The target is thioredoxin from Roseateles.

Target sequence: MSTAPLIVCLCAAWCRTCDGYRATFDAVAQQFPDWRFVWVDIEEQSALVDDYEVETFPCLLAGQGTALQFAGPVTPHAPTLTRLLASLGGNPSAAVKDAAAQQLWQRLRPASD

Starting antibody Fv, with heavy chain (HC) and light chain (LC) each numbered sequentially: VH: QVQLQQSGPELVKPGASVKISCKASGYTFTHFFISWVKQRPGEGPEWIGRIDPSDGDTSSTGKFKDKATLTADKSSNTAYIHLSSLTSEDSAVYFCARILPTRGLGYWGQGTTLTVSS VL: DIQMTQSPASLSASVGEAVTITCRLSENGNNWFAWYQQKQGKSPQLLVYRASKLAEGVPSRFSGSGSGTQFSLKINSLQPEDFGTYYCQHYSKGRFTFGGGTKLEIK

All structures here are computed, and each outcome reflects a prediction about the interface rather than a measured affinity.

The first candidate combines HC L100→F, LC Y49→N and LC S92→T. HC L100 grazes target V54, LC S92 grazes target E43, and the framework residue LC Y49 has no stable contact. The modeled complex suggests that these substitutions greatly loosen binding versus the starting design, which remains the running best. No reliable binding arrangement emerges, and the loss cannot be assigned to any one substitution.

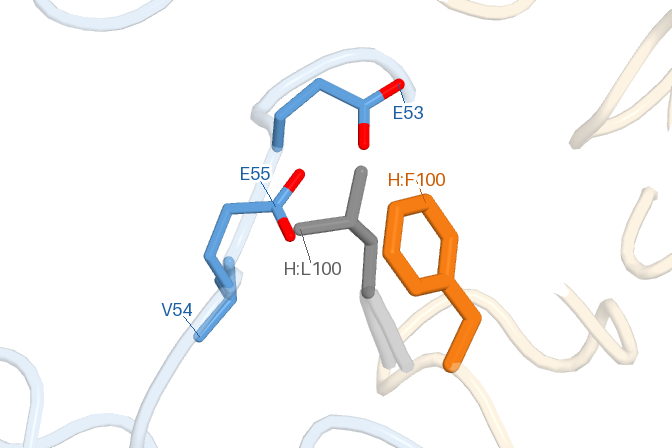
HC L100→F near target E53, V54 and E55, with the old side chain gray, the new one orange and target residues blue. These views use one predicted model apiece and draw its polar contacts as dashes; the text goes by what most predictions agree on, which may be fewer bonds.

Consider HC S54→I, T102→S and R103→K together. HC S54 has no consistent contact, HC T102 rests on target V54 and hydrogen-bonds to its backbone, and HC R103 forms a salt bridge with target E53. Relative to the running best, predicted affinity is sharply lowered, and the Fv cannot be placed with confidence. Serine keeps threonine's hydroxyl but lacks its methyl group, so lost packing is one possible cause, although nothing isolates it.

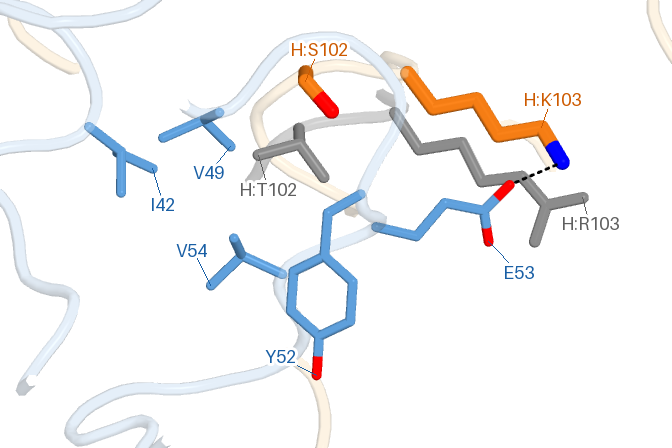
HC T102→S and R103→K with target I42, V49, Y52, E53 and V54.

HC P101, in CDR-H3, lies against target V54, E55 and F57. If we introduce P101→T, the prediction is much looser binding, with no dependable model of the complex. Threonine may be a poor fit because it brings a polar hydroxyl to a position beside the nonpolar ring of target F57.

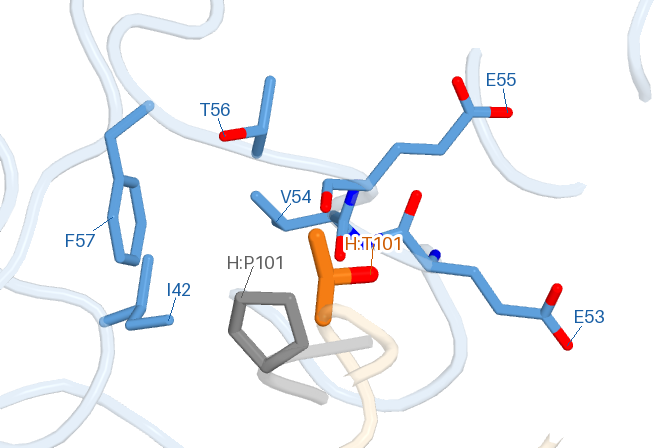
HC P101→T, overlaid on the earlier design's pose, with target I42 and E53 through F57.

The next candidate carries HC R50→I, HC I99→T and LC G94→R. HC R50 leans on target W14, HC I99 skims target E55, and LC G94 lightly contacts target W14 and E43. In the prediction, the combined change seems to hurt badly, leaving the binding mode unresolved. Removing one arginine beside the target tryptophan and adding another in place of glycine could disturb the fit there, but the individual effects are unknown.

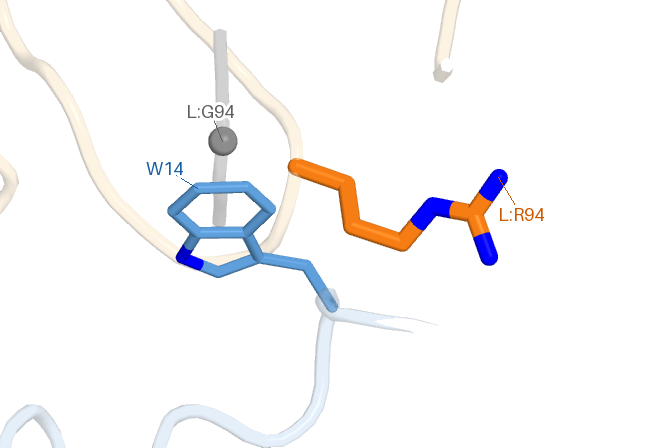
LC G94→R beside target W14.

LC R50→K alters a CDR-L2 residue that sits against target D50 and hydrogen-bonds to the backbones of target S46 and D50. The modeled complex suggests that this substitution leaves binding essentially unchanged versus the running best. Lysine keeps only the bond to the D50 backbone, which implies that arginine's other contacts add little. The starting design is retained.

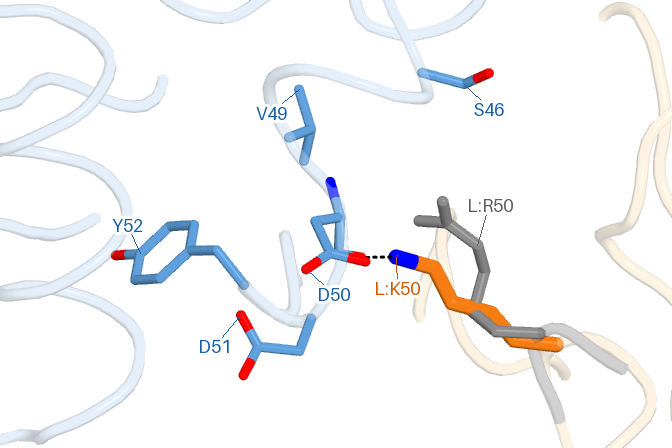
LC R50→K with target S46, V49, D50, D51 and Y52.

Consider HC S54→L, HC R103→K and LC S92→W. Of the original residues, HC S54 has no persistent contact, HC R103 pairs with target E53, and LC S92 only brushes target E43. Relative to the running best, predicted affinity is raised, and all three substitutions are carried forward.

HC L54 just reaches target T17, HC K103 preserves the salt bridge, and LC W92 lies against target E43 and E44. Elsewhere, HC F33 meets target C15, HC R50 hydrogen-bonds to the target W14 backbone, and HC D55 forms a salt bridge with target R16. Larger side chains at the edges of the site may seat the Fv better, though this candidate alone cannot divide the credit.

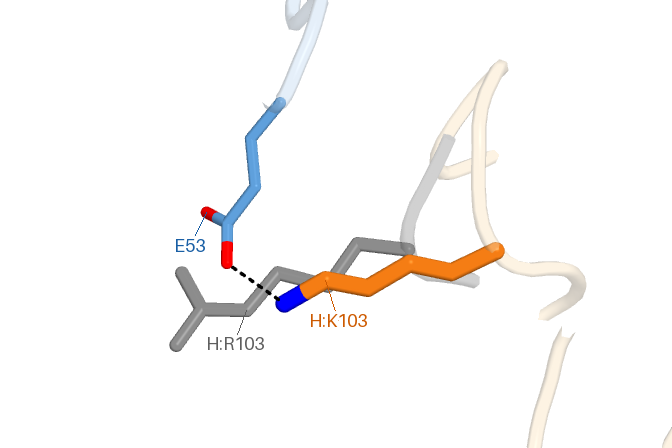
HC R103→K beside target E53.

HC F32, in CDR-H1, rests against target E55. If we introduce F32→Y, the model shows steady binding, and the running best keeps phenylalanine. Tyrosine makes the same contact, suggesting that the aromatic ring does the work and the added hydroxyl contributes little.

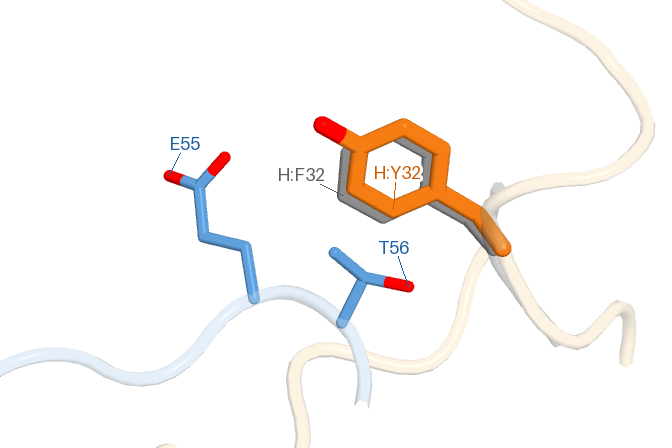
HC F32→Y with target E55 and T56.

HC L54→S restores the original residue at a CDR-H2 position where leucine makes only glancing contact with target T17. The change seems to hurt predicted binding, so leucine stays. Serine brushes T17 as well, while HC R50 loses its hydrogen bond to the target W14 backbone and LC Y91 gains one to target E43. The reversion shows that leucine contributes to the earlier predicted gain, perhaps by positioning the loop, since its direct contact explains little.

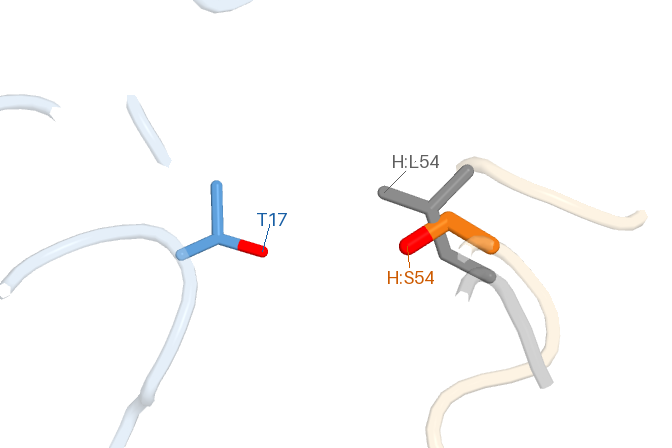
HC L54→S beside target T17.

LC W92→N replaces the CDR-L3 ring that lies against target E43 and E44. The modeled complex suggests that this substitution loosens binding greatly versus the running best, and no trustworthy arrangement is found. Asparagine probably cannot cover the glutamate side chains as tryptophan does. The starting design manages with serine here, however, so lost bulk may be only part of the explanation.

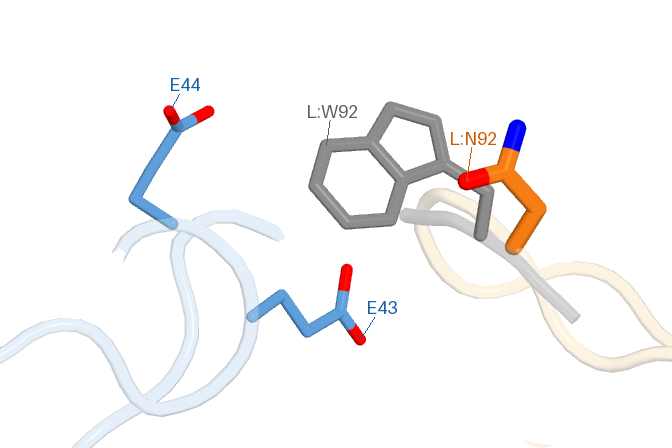
LC W92→N with target E43 and E44.

Consider HC D57→Q, at a CDR-H2 aspartate that contacts target R16 and forms a salt bridge with it. Relative to the running best, predicted affinity is lowered severely, and the position of the Fv becomes uncertain. Glutamine is polar but neutral, so the likely cause is the loss of a negative charge opposite the arginine.

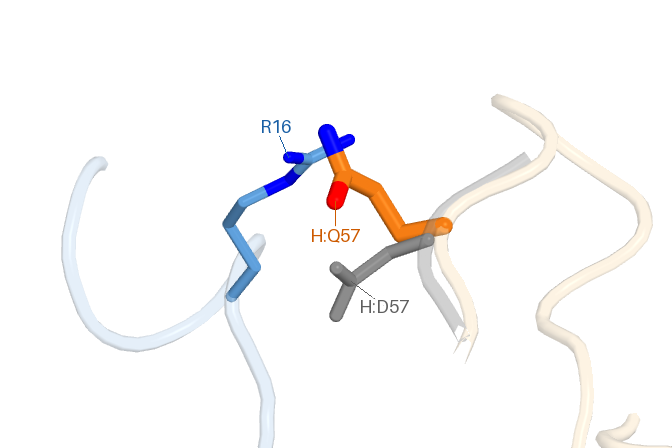
HC D57→Q, overlaid on the earlier design's pose, beside target R16.

LC W32, in CDR-L1, lies against target E43 and S46. If we introduce W32→N, the computed result is far looser binding. Asparagine only skims S46, and the effect spreads to CDR-H3. HC P101 loses contact with target E55, while HC T102 gives up its packing and hydrogen bond at target V54 and meets target I42 instead. The tryptophan thus appears both to cover target surface and to hold the neighboring loop in place.

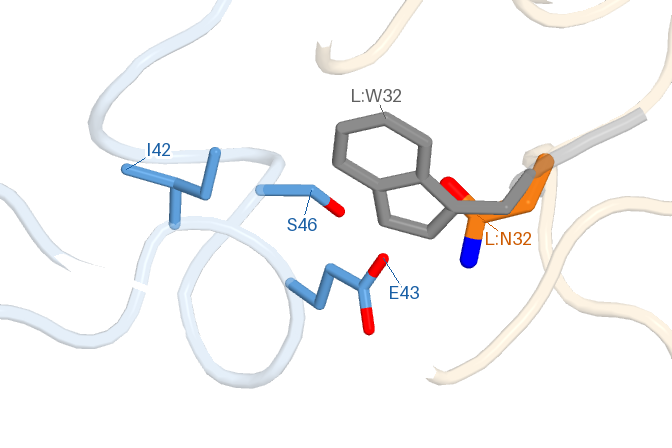
LC W32→N with target I42, E43 and S46.

HC G106→P alters a CDR-H3 residue with no lasting target contact. The change seems to hurt binding in the model. Proline makes no stable contact either, but HC L100 gains packing against target E55 and HC F33 loses its contact with target F57. Because proline restricts the backbone far more than glycine does, a shift in loop shape is a plausible cause.

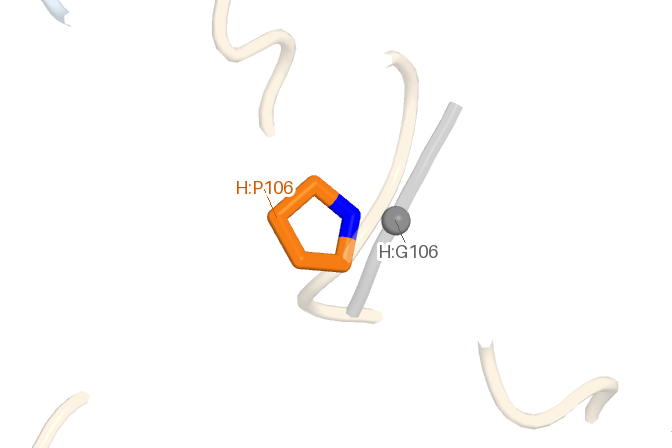
HC G106→P, with no target residue close enough to be drawn.

HC T102→R replaces the threonine that sits on target V54 and hydrogen-bonds to its backbone. The modeled complex suggests that this substitution, versus the running best, loosens binding drastically and leaves no credible placement. Despite the acidic target residues nearby, a long, charged side chain probably cannot reproduce the close fit of threonine. The earlier candidate containing serine here is consistent with a demanding position, although it carries other substitutions.

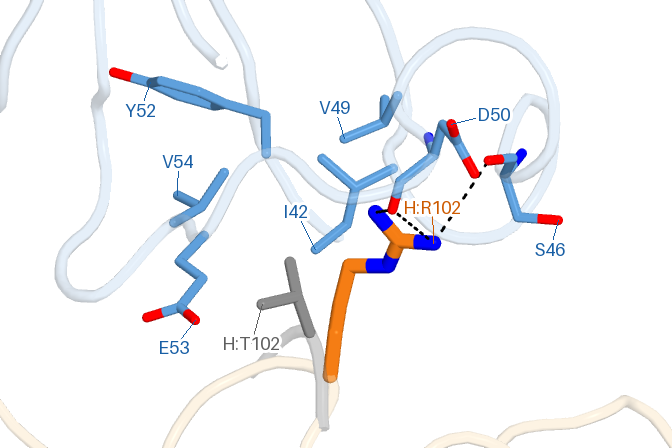
HC T102→R with target I42, S46, V49, D50, Y52, E53 and V54.

Consider LC Y49→T, at a framework position that now makes slight contact with target E53. Relative to the running best, predicted affinity is lowered by a wide margin, and the complex is no longer modeled reliably. So light a contact does not explain the loss. Tyrosine may support the adjacent loops, which would also fit the result for the first candidate, where asparagine occupies this position.

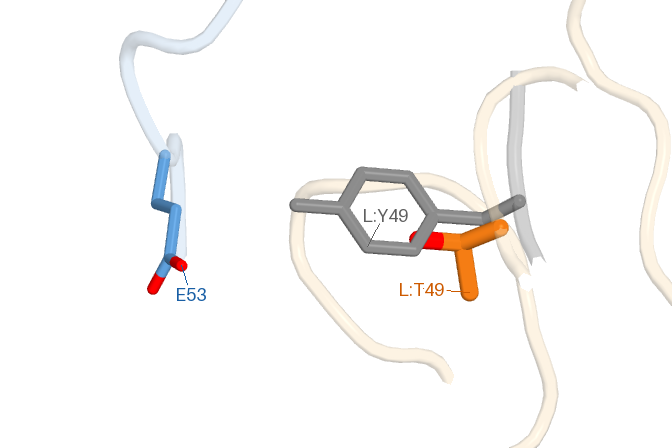
LC Y49→T, overlaid on the earlier design's pose, beside target E53.

In the running best, HC P101 rests on target E55 and F57. If we introduce P101→V, the prediction is tighter binding, and this candidate becomes the running best. Valine keeps both contacts and adds a backbone-to-backbone hydrogen bond with E55. HC F32 gains packing with target T56, HC L100 does so with target E55, and HC D52 hydrogen-bonds to target T17. In exchange, HC R50 loses its bond to the target W14 backbone, and LC R50 and K53 lose their packing and salt bridge, respectively, with target D50.

Unlike proline, valine has a backbone NH to donate. Threonine has one too and is similar in shape, yet it fares poorly in the starting design. The position therefore seems to favor a free NH combined with a nonpolar side chain, although the two substitutions are made in different backgrounds.

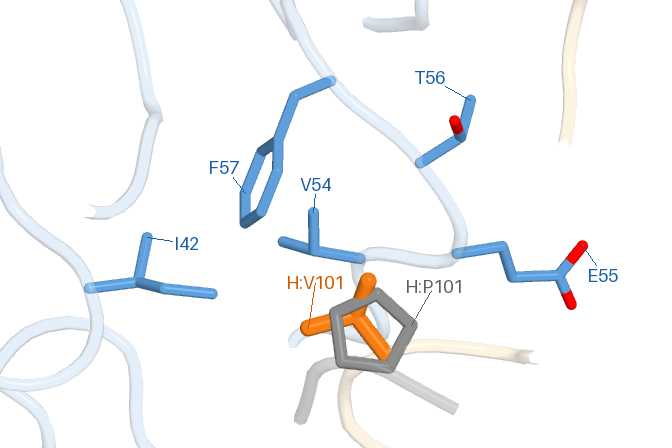
HC P101→V with target I42, V54, E55, T56 and F57.

HC H31→M alters a CDR-H1 residue whose backbone hydrogen-bonds to target T56. The change seems to help predicted binding and is carried forward. Methionine retains the backbone bond and extends onto target P73 and V74, while HC R98 gains a salt bridge with target E55. A flexible, nonpolar side chain likely suits this hydrophobic patch better than histidine does.

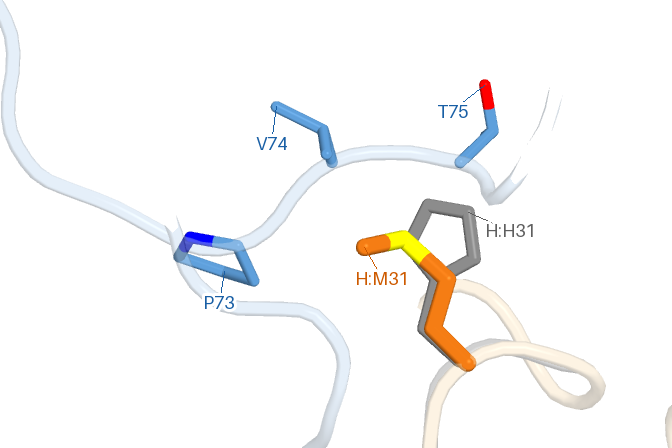
HC H31→M with target P73, V74 and T75.

HC L100→V shortens a CDR-H3 side chain that now lies against target E55. The modeled complex suggests that this substitution makes no appreciable difference to binding versus the running best, so leucine is retained. Valine contacts both target E53 and E55, but HC K103 loses its salt bridge to E55, and LC Y49 loses its hydrogen bond and packing with E53. These gains and losses may roughly cancel.

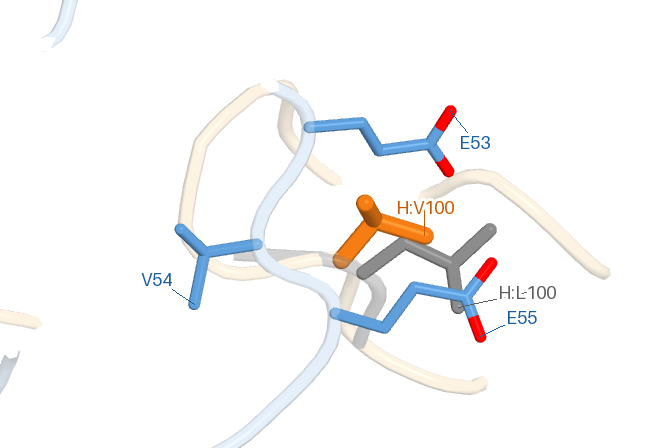
HC L100→V with target E53, V54 and E55.

The best design overall carries HC H31→M, S54→L, P101→V and R103→K, together with LC S92→W. It is predicted to bind far better than the starting design, and its interface is modeled with confidence.

Final sequence: VH: QVQLQQSGPELVKPGASVKISCKASGYTFTMFFISWVKQRPGEGPEWIGRIDPLDGDTSSTGKFKDKATLTADKSSNTAYIHLSSLTSEDSAVYFCARILVTKGLGYWGQGTTLTVSS VL: DIQMTQSPASLSASVGEAVTITCRLSENGNNWFAWYQQKQGKSPQLLVYRASKLAEGVPSRFSGSGSGTQFSLKINSLQPEDFGTYYCQHYWKGRFTFGGGTKLEIK

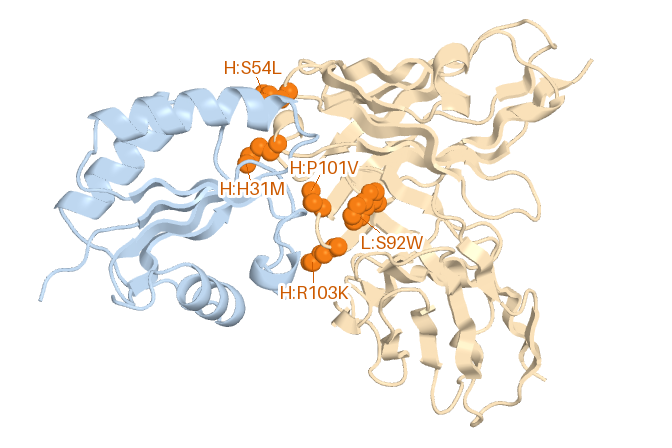
The final complex, with the target pale blue, the binder pale orange and side chains that differ from the start shown as orange spheres.

The predictions favor a binder that lays CDR-H3 along target E53 to F57. This calls for a nonpolar residue with a free backbone NH at HC 101 and threonine at HC 102, which together pair with the target backbone at E55 and V54. Charges are complementary on either side of the site: HC R98 and K103 meet target E55, K103 also meets E53, and HC D57 faces target R16.

Nonpolar and aromatic side chains supply much of the rest. HC M31 covers target P73 and V74, HC L54 reaches target P76, HC F33 contacts target W14, C15 and F57, and LC W32 lies on target I42 and E43. Tyrosine is favored at LC 49, beside target E53, and tryptophan over asparagine at LC 92, although the latter position is not among the main contacts of the final model.

Conservative exchanges at HC 32, HC 100 and LC 50 are tolerated without predicted benefit. The predictions argue against neutralizing HC D57, replacing the aromatics at LC 32, 49 or 92 with small polar residues, reverting HC 54 to serine, and placing threonine at HC 101, arginine at HC 102 or proline at HC 106.